A tyrosine at the start of a helix, just past a short loop, is the landmark of this site on phosphoribosyl-ATP pyrophosphatase from Chloroflexota. The binder facing it is a nanobody of 118 residues.

Target sequence: MLDELFAVIRDRQRELPEGSYTAQLLNEGIGRIAQKVIEEAGETAIAAVQGNQEHLPKEVADLLYHTLVLLAASGVTPQSVYDELRERRA

Starting nanobody: QVQLQESGGGLVQAGGSLRLSCAASGTIDSSDDMGWYRQAPGKEREFVATISWRGGTNYADSVKGRFTISRDNAKNTVYLQMNSLKPEDTAVYYCAVAKPGPYGYNYWGQGTQVTVSS

Backbone model:
Amino acid sequence: MLDELFAVIRDRQRELPEGSYTAQLLNEGIGRIAQKVIEEAGETAIAAVQGNQEHLPKEVADLLYHTLVLLAASGVTPQSVYDELRERRA
Amino acid sequence: QVQLQESGGGLVQAGGSLRLSCAASGTIDSSDDMGWYRQAPGKEREFVATISWRGGTNYADSVKGRFTISRDNAKNTVYLQMNSLKPEDTAVYYCAVAKPGPYGYNYWGQGTQVTVSS
């Protein structure tokens, strides 16, 4: 799931197709991507505090998506994140 | 789909003010951002400001403190109040709606000319 999503994001990064939200966000740069990550994290926290079980998955999905865009813009793969989590299990 | 109509552009002296409006037709939901971009002659289109459905705002550094974005969700309308205008602000200003996601799209208006004379 996340690897497929990242592959789509990398395709958008390479092709920069006109009209694409992902391509535009990557073109605007890391500062704008970081702002979106912070914004979506805040919306996730609000949904959780309000007990909104229907809306919370939507906000978490937006957060995950924008986090993957941040990784792509930084030249970091999701695999590096998984490796870090694995090391912490030890 | 989403269609956007800008208004309020024009010619103004440096230090002056303008207020841009943009009405959106079509479906706008709570995950969609509205915003303004601009394109000066010979330059690429650049980010000016965005506002989320809940009212969270972001601005380009070059306009912070001078421009204010707001939206009326009941009318699907976004506004840009531009104060202390400079000749560097001269551009075609585009209204935008952003639908986030890996398959998301940005919708653009036709643009409105803002010209700031020195």
């Amino acid at each position: 799931m996340l690897d497929e999503l990242f592959a789509v994001i990398r395709d958008r990064q390479r092709e920069l197709p006109e009209g694409s939200y992902t391509a535009q966000l990557l073109n605007e740069g890391i500062g704008r991507i970081a702002q979106k990550v912070i914004e979506e994290a805040g919306e996730t926290a609000i949904a959780a505090v309000q007990g909104n079980q229907e809306h919370l998955p939507k906000e978490v999905a937006d957060l995950l998506y924008h986090t993957l865009v941040l990784l792509a813009a930084s030249g970091v793969t999701p695999q590096s994140v998984y490796d870090e989590l694995r090391e912490r299990r030890a | 789909q989403v269609q956007l109509q800008e208004s309020g552009g024009g010619l103004v002296q440096a230090g002056g003010s303008l207020r841009l409006s943009c009405a959106a037709s079509g479906t706008i939901d709570s995950s969609d951002d509205m915003g303004w971009y601009r394109q000066a002659p010979g330059k690429e289109r650049e980010f000016v400001a965005t506002i989320s459905w809940r009212g969270g705002t972001n601005y380009a550094d070059s306009v912070k403190g001078r421009f204010t974005i707001s939206r009326d969700n009941a009318k699907n309308t976004v506004y840009l109040q531009m104060n202390s205008l400079k000749p560097e602000d001269t551009a075609v200003y585009y209204c935008a709606v952003a639908k986030p996601g890996p398959y998301g799209y940005n919708y653009w208006g036709q643009g409105t000319q803002v010209t700031v004379s020195s």

Numbering runs sequentially along each chain and follows no antibody scheme. All structures and binding effects here are computed, not measured.

That tyrosine is target Y21. The binder's CDR3 surrounds it with A98, P100 and N106, hydrogen-bonds to its backbone through G104, and extends P102 toward target L5, V8 and Y65. Binder framework residues Y37 and F47 meet target E28 and R32, while CDR1 and CDR2 face a polar helix carrying target Q35, K36, E39 and E43. Each mutant is compared with the reference, the best design so far.

## Mutant 1: A98→L

Modeling suggests that with A98→L in CDR3, the binder gains affinity. Both side chains rest against target Y21, but leucine presumably covers more of the ring. A salt bridge between binder R54 and target E43 disappears, yet the mutant comes out ahead and becomes the reference.

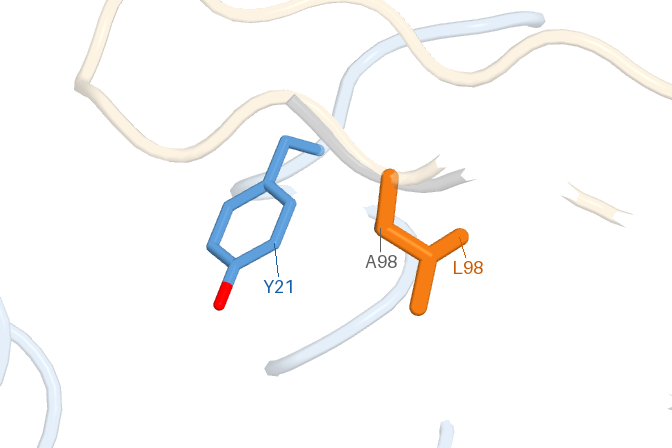
A98→L beside target Y21, with the old side chain gray, the new one orange and the target's residues blue. In every panel, a dashed line is a polar contact in that particular model; only those that persist from model to model count as bonds in the text.

## Mutant 2: P100→F and Y105→F

The CDR3 edits P100→F and Y105→F are predicted to weaken binding greatly. In the reference, P100 lies against target Y21 and Y105 against target G19; the mutant cannot be placed reliably. Losing proline's rigidity may unsettle the loop, but the two effects cannot be separated. Neither edit is kept.

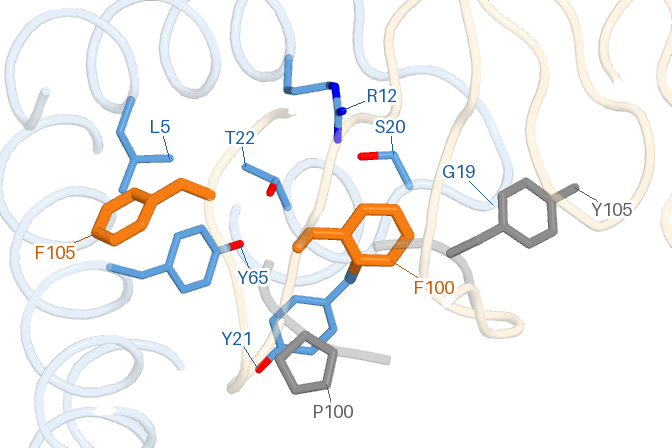
P100→F and Y105→F, with target residues including G19, Y21 and Y65.

## Mutant 3: N58→H

The N58→H variant is expected to bind about as strongly as the reference. This CDR2 asparagine only grazes target R32, Q35 and E39, whereas histidine sits against Q35 and hydrogen-bonds to E39. Binder R54 also regains its salt bridge to target E43. The added contacts bring no evident advantage, and N58 stays.

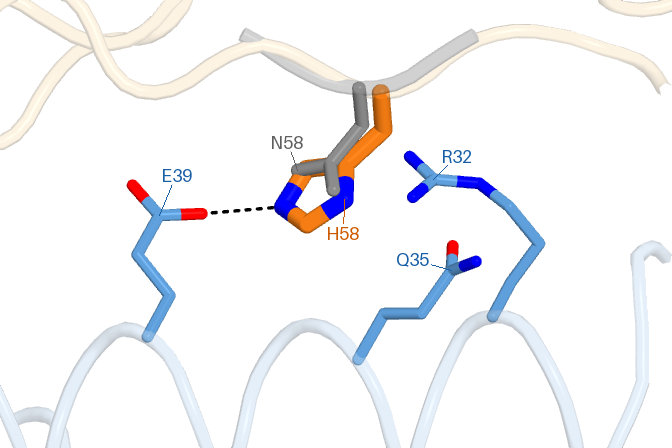
N58→H beside target R32, Q35 and E39.

## Mutant 4: G56→Y

Predicted binding by the G56→Y variant surpasses that of the reference. Glycine at this CDR2 position makes no lasting contact, while tyrosine lies against target E39. A glutamate has methylene groups as well as a charge, and the ring may profit from covering them. Y56 is carried forward.

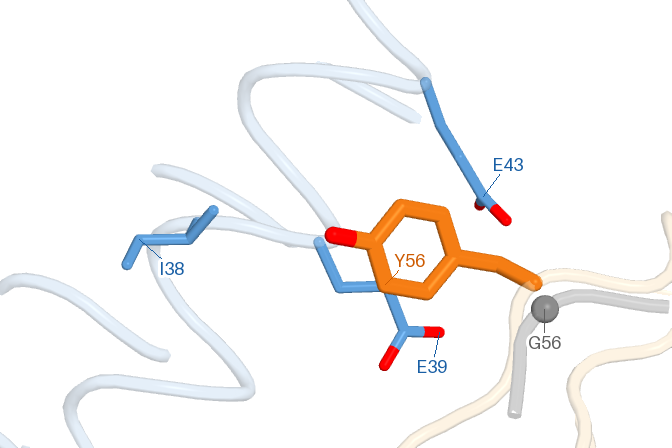
G56→Y with target I38, E39 and E43.

## Mutant 5: T50→S and P102→Q

T50→S in CDR2 with P102→Q in CDR3, against the reference: much weaker in the prediction. T50 only brushes target R32, but P102 nestles against target L5, V8 and Y65, its backbone hydrogen-bonded to target R12. No dependable complex emerges for the mutant. I suspect the flexible, polar glutamine suits that hydrophobic patch poorly, although serine may contribute. Both edits are dropped.

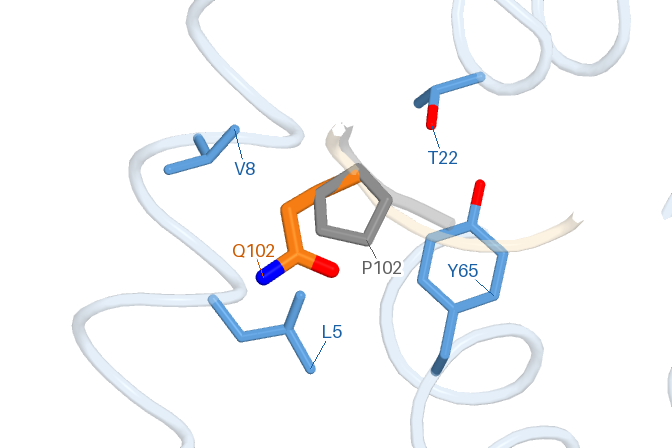
P102→Q among target L5, V8, T22 and Y65.

## Mutant 6: G104→R and Y105→F

With G104→R and Y105→F in CDR3, modeling suggests the binder roughly retains its affinity. Arginine preserves the backbone bond to target Y21, and phenylalanine extends the contact with target G19 to S20. Binder Y37, N106 and W108 gain interactions with target Q24, while binder G101 loses its bond to target Y65. These changes may cancel, and the reference stands. That F105 is tolerated here points toward P100→F as the trouble in mutant 2.

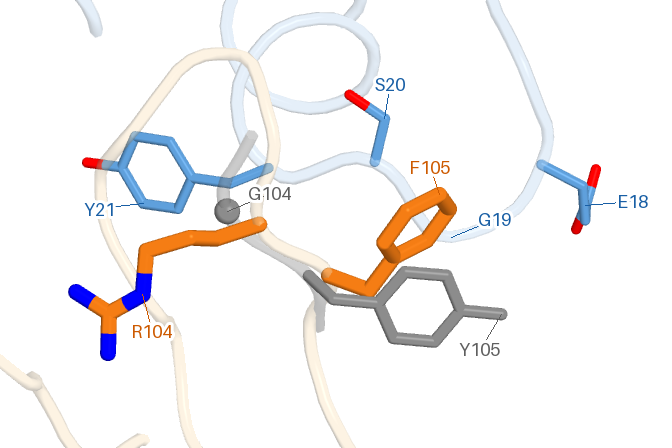
G104→R and Y105→F alongside target E18, G19, S20 and Y21.

## Mutant 7: R54→S and Y103→E

R54→S in CDR2 and Y103→E in CDR3 together strengthen predicted binding. The reference's R54 merely skims target E43 and its surroundings, whereas the short serine hydrogen-bonds to E43. At binder position 103, contact with target V8 gives way to a salt bridge with target R12. Either new polar interaction could explain the gain, and both edits enter the reference.

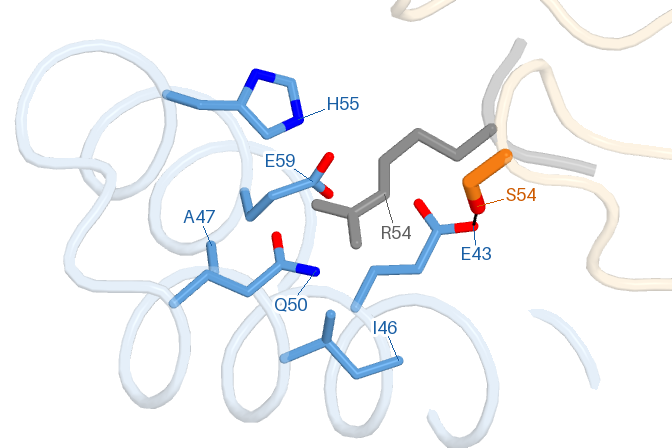
R54→S with target residues including E43, I46, H55 and E59.

## Mutant 8: Y56→K

The Y56→K variant is expected to bind far less strongly. A lysine in CDR2 might seem a natural partner for the target's glutamates, but it gives up the ring's contact with E39 and scarcely reaches E43 and I46. Packing apparently matters more here than complementary charge, so Y56 remains.

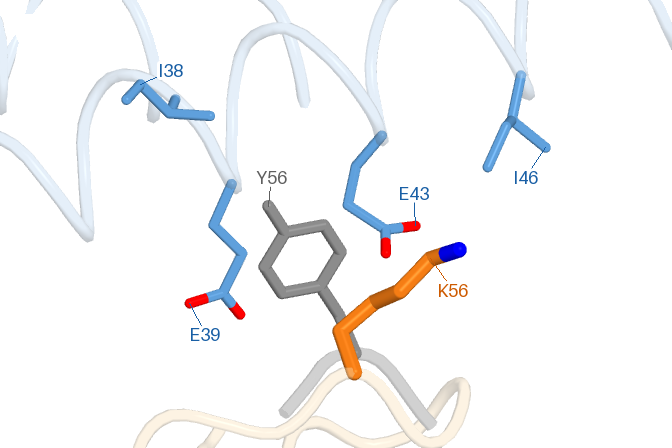
Y56→K near target I38, E39, E43 and I46.

## Mutant 9: N106→H

Computed binding by the N106→H variant trails the reference by a wide margin. Histidine keeps this CDR3 position's backbone bond to target G19 and its contact with Y21, and adds contact with target Q24. These contacts do not explain the loss. N106 is retained.

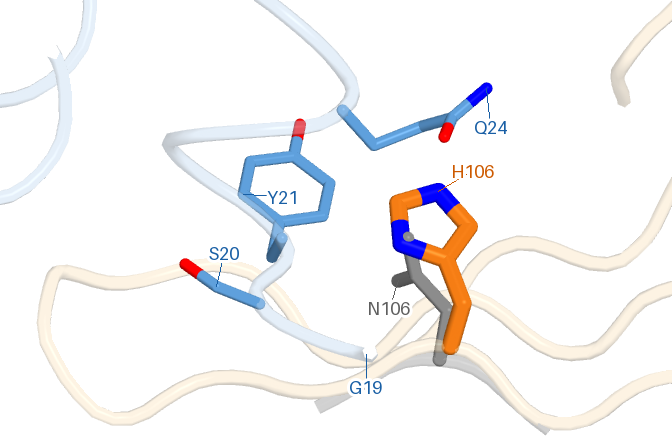
N106→H beside target G19, S20, Y21 and Q24.

## Mutant 10: S54→R and Y56→G

S54→R with Y56→G, versus the reference: weaker, as modelled. Both CDR2 positions revert to their starting residues. Arginine replaces serine's hydrogen bond with salt bridges to target E43 and E59, but glycine hardly meets target E39, and binder Y59 loses a backbone bond to target Q35. Given mutant 4, the missing ring plausibly outweighs the new charge pairs. The reference is unchanged.

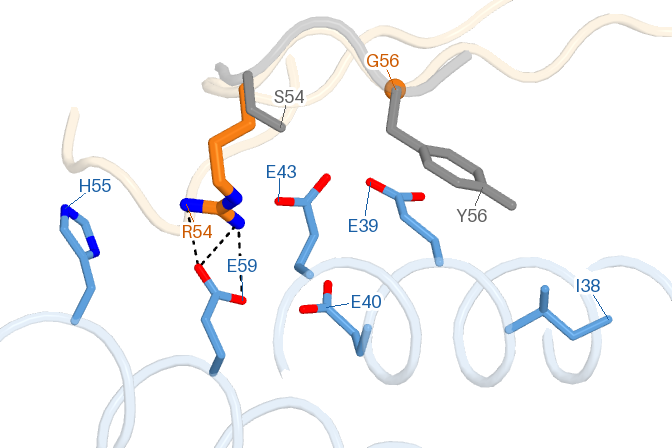
S54→R and Y56→G, with target residues including E39, E43 and E59.

## Mutant 11: G104→W

Modeling suggests that G104→W costs the binder much of its affinity. The CDR3 glycine pairs backbone to backbone with target Y21, and the tryptophan mutant finds no convincing placement. Since arginine is tolerated here in mutant 6, glycine itself seems dispensable; the broad, rigid indole may simply not fit. G104 stays.

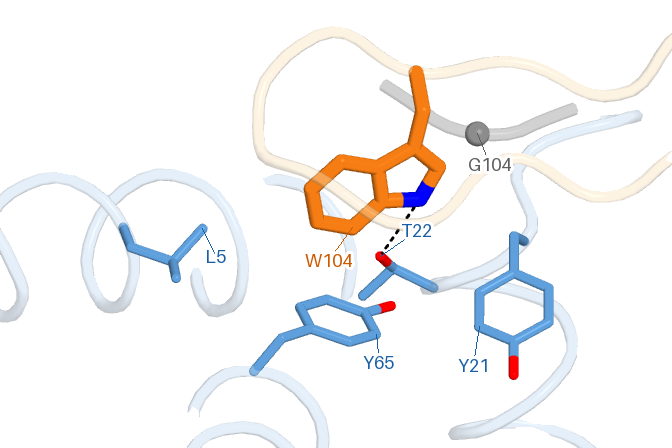
G104→W with target L5, Y21, T22 and Y65.

## Mutant 12: P100→R and G101→V

The adjacent CDR3 edits P100→R and G101→V sharply weaken predicted binding. In the reference, P100 leans on target Y21 and the G101 backbone hydrogen-bonds to target T22 and Y65. The mutant's geometry is too uncertain to read. Proline and glycine often define a tight turn, so either edit could distort the loop, and neither is adopted.

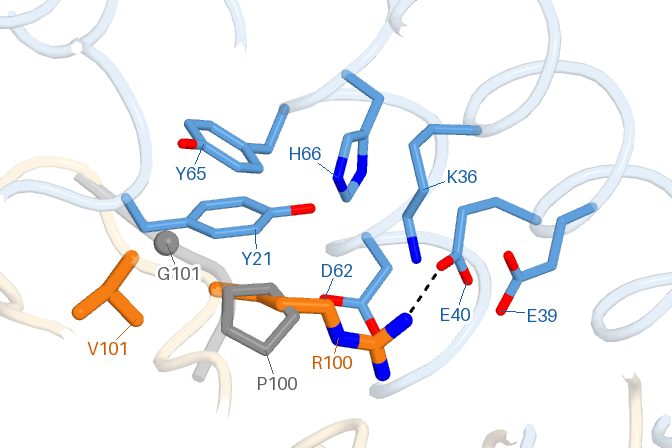
P100→R and G101→V amid target residues including Y21, Y65 and H66.

## Mutant 13: S30→D and S52→N

The variant carrying S30→D in CDR1 and S52→N in CDR2 is expected to bind more strongly. S30 has a glancing contact with target H55, and aspartate has no steady partner. S52 hydrogen-bonds to target E43, whereas asparagine's amide reaches both E39 and E43, although binder S54 loses its own bond to E43. That bridging makes N52 the likelier contributor, but no mutant isolates it. Both edits are carried forward.

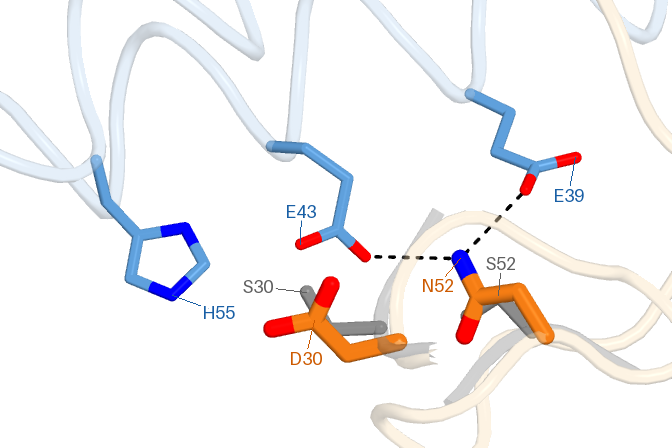
S30→D and S52→N with target E39, E43 and H55.

## Mutant 14: N58→S

Predicted binding by the N58→S variant falls below that of the reference. By now this CDR2 asparagine sits against target Q35 and hydrogen-bonds to E39. Serine, probably too short to do the same, only skirts target R32 and E39. Binder S54 recovers its bond to target E43, evidently without making up the difference, and N58 is kept.

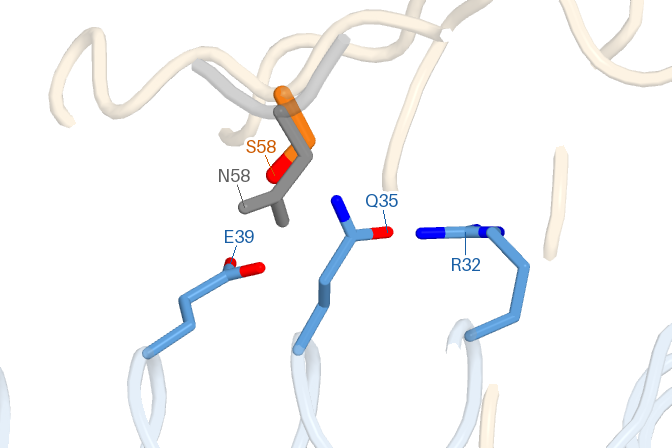
N58→S beside target R32, Q35 and E39.

## Mutant 15: L98→D

L98→D in CDR3, against the reference: far weaker by computation. Leucine covers target Y21, and with aspartate no trustworthy complex forms in the model. Burying a carboxylate against the ring would be costly, which fits the nonpolar alanine and leucine both faring better. L98 remains.

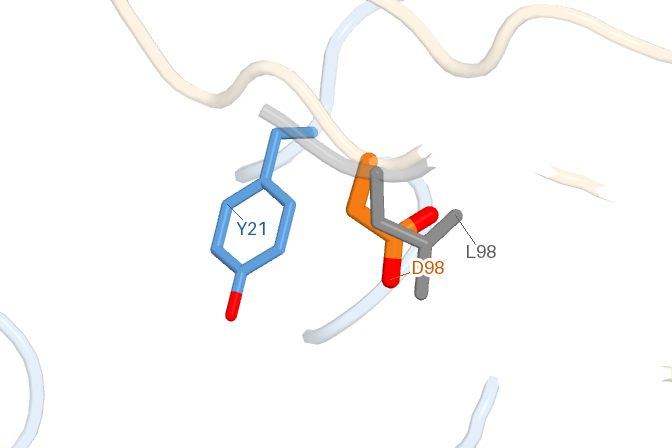
L98→D beside target Y21, with the mutant laid onto the reference's pose.

## Mutant 16: P100→L and Y105→A

With P100→L and Y105→A in CDR3, modeling suggests a large loss of affinity. The original residues contact target Y21 and G19, respectively, and the mutant has no well-defined binding mode. Leucine is nonpolar but lacks proline's backbone constraint, while alanine removes an aromatic ring; either could be responsible. Both edits are discarded.

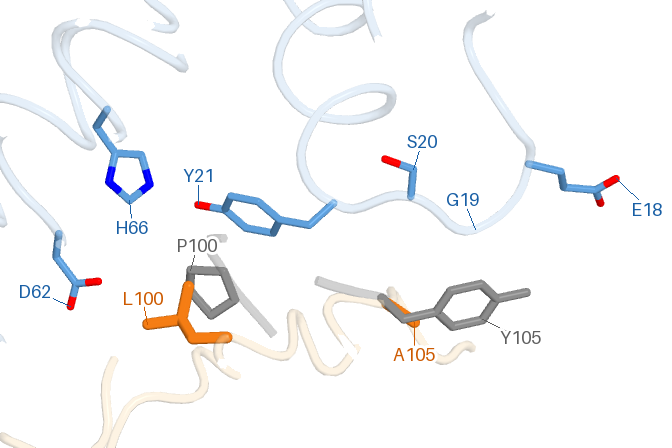
P100→L and Y105→A laid onto the reference's pose, with target residues including G19, Y21 and H66.

## What the target wants

The best design is mutant 13, which carries S30→D, S52→N, R54→S, G56→Y, A98→L and Y103→E and is predicted to bind far better than the starting nanobody, with a confidently modelled interface.

Final nanobody: QVQLQESGGGLVQAGGSLRLSCAASGTIDDSDDMGWYRQAPGKEREFVATINWSGYTNYADSVKGRFTISRDNAKNTVYLQMNSLKPEDTAVYYCAVLKPGPEGYNYWGQGTQVTVSS

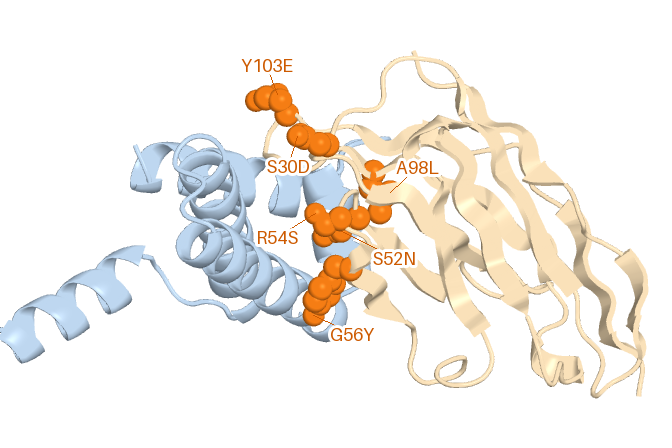
The whole final complex, with the target pale blue, the binder pale orange and side chains that differ from the start as orange spheres.

The predictions favor a CDR3 fitted closely around target Y21, with a nonpolar leucine at binder position 98, asparagine at 106, and backbone hydrogen bonds from 101, 104 and 106. They also favor leaving binder P100, G101 and P102 intact: every mutant altering that stretch fares far worse, although each carries two edits. Glutamate at binder 103 suits target R12, with the caveat that it arrives together with S54.

Along the target's polar helix, the predictions favor neutral CDR2 side chains: an aromatic ring at 56 against target E39, and hydrogen-bonding groups with enough reach at 52 and 58. Binder D33, Y37 and F47 meet target K36, E28 and R32 in both the starting and final designs, though their importance is untested.

The binder edits to avoid, on these predictions, are aspartate at 98, tryptophan at 104, histidine at 106, lysine at 56 and a shortened side chain at 58. Even opposite the target's glutamates, close packing and well-placed hydrogen bonds appear to serve better than added positive charge.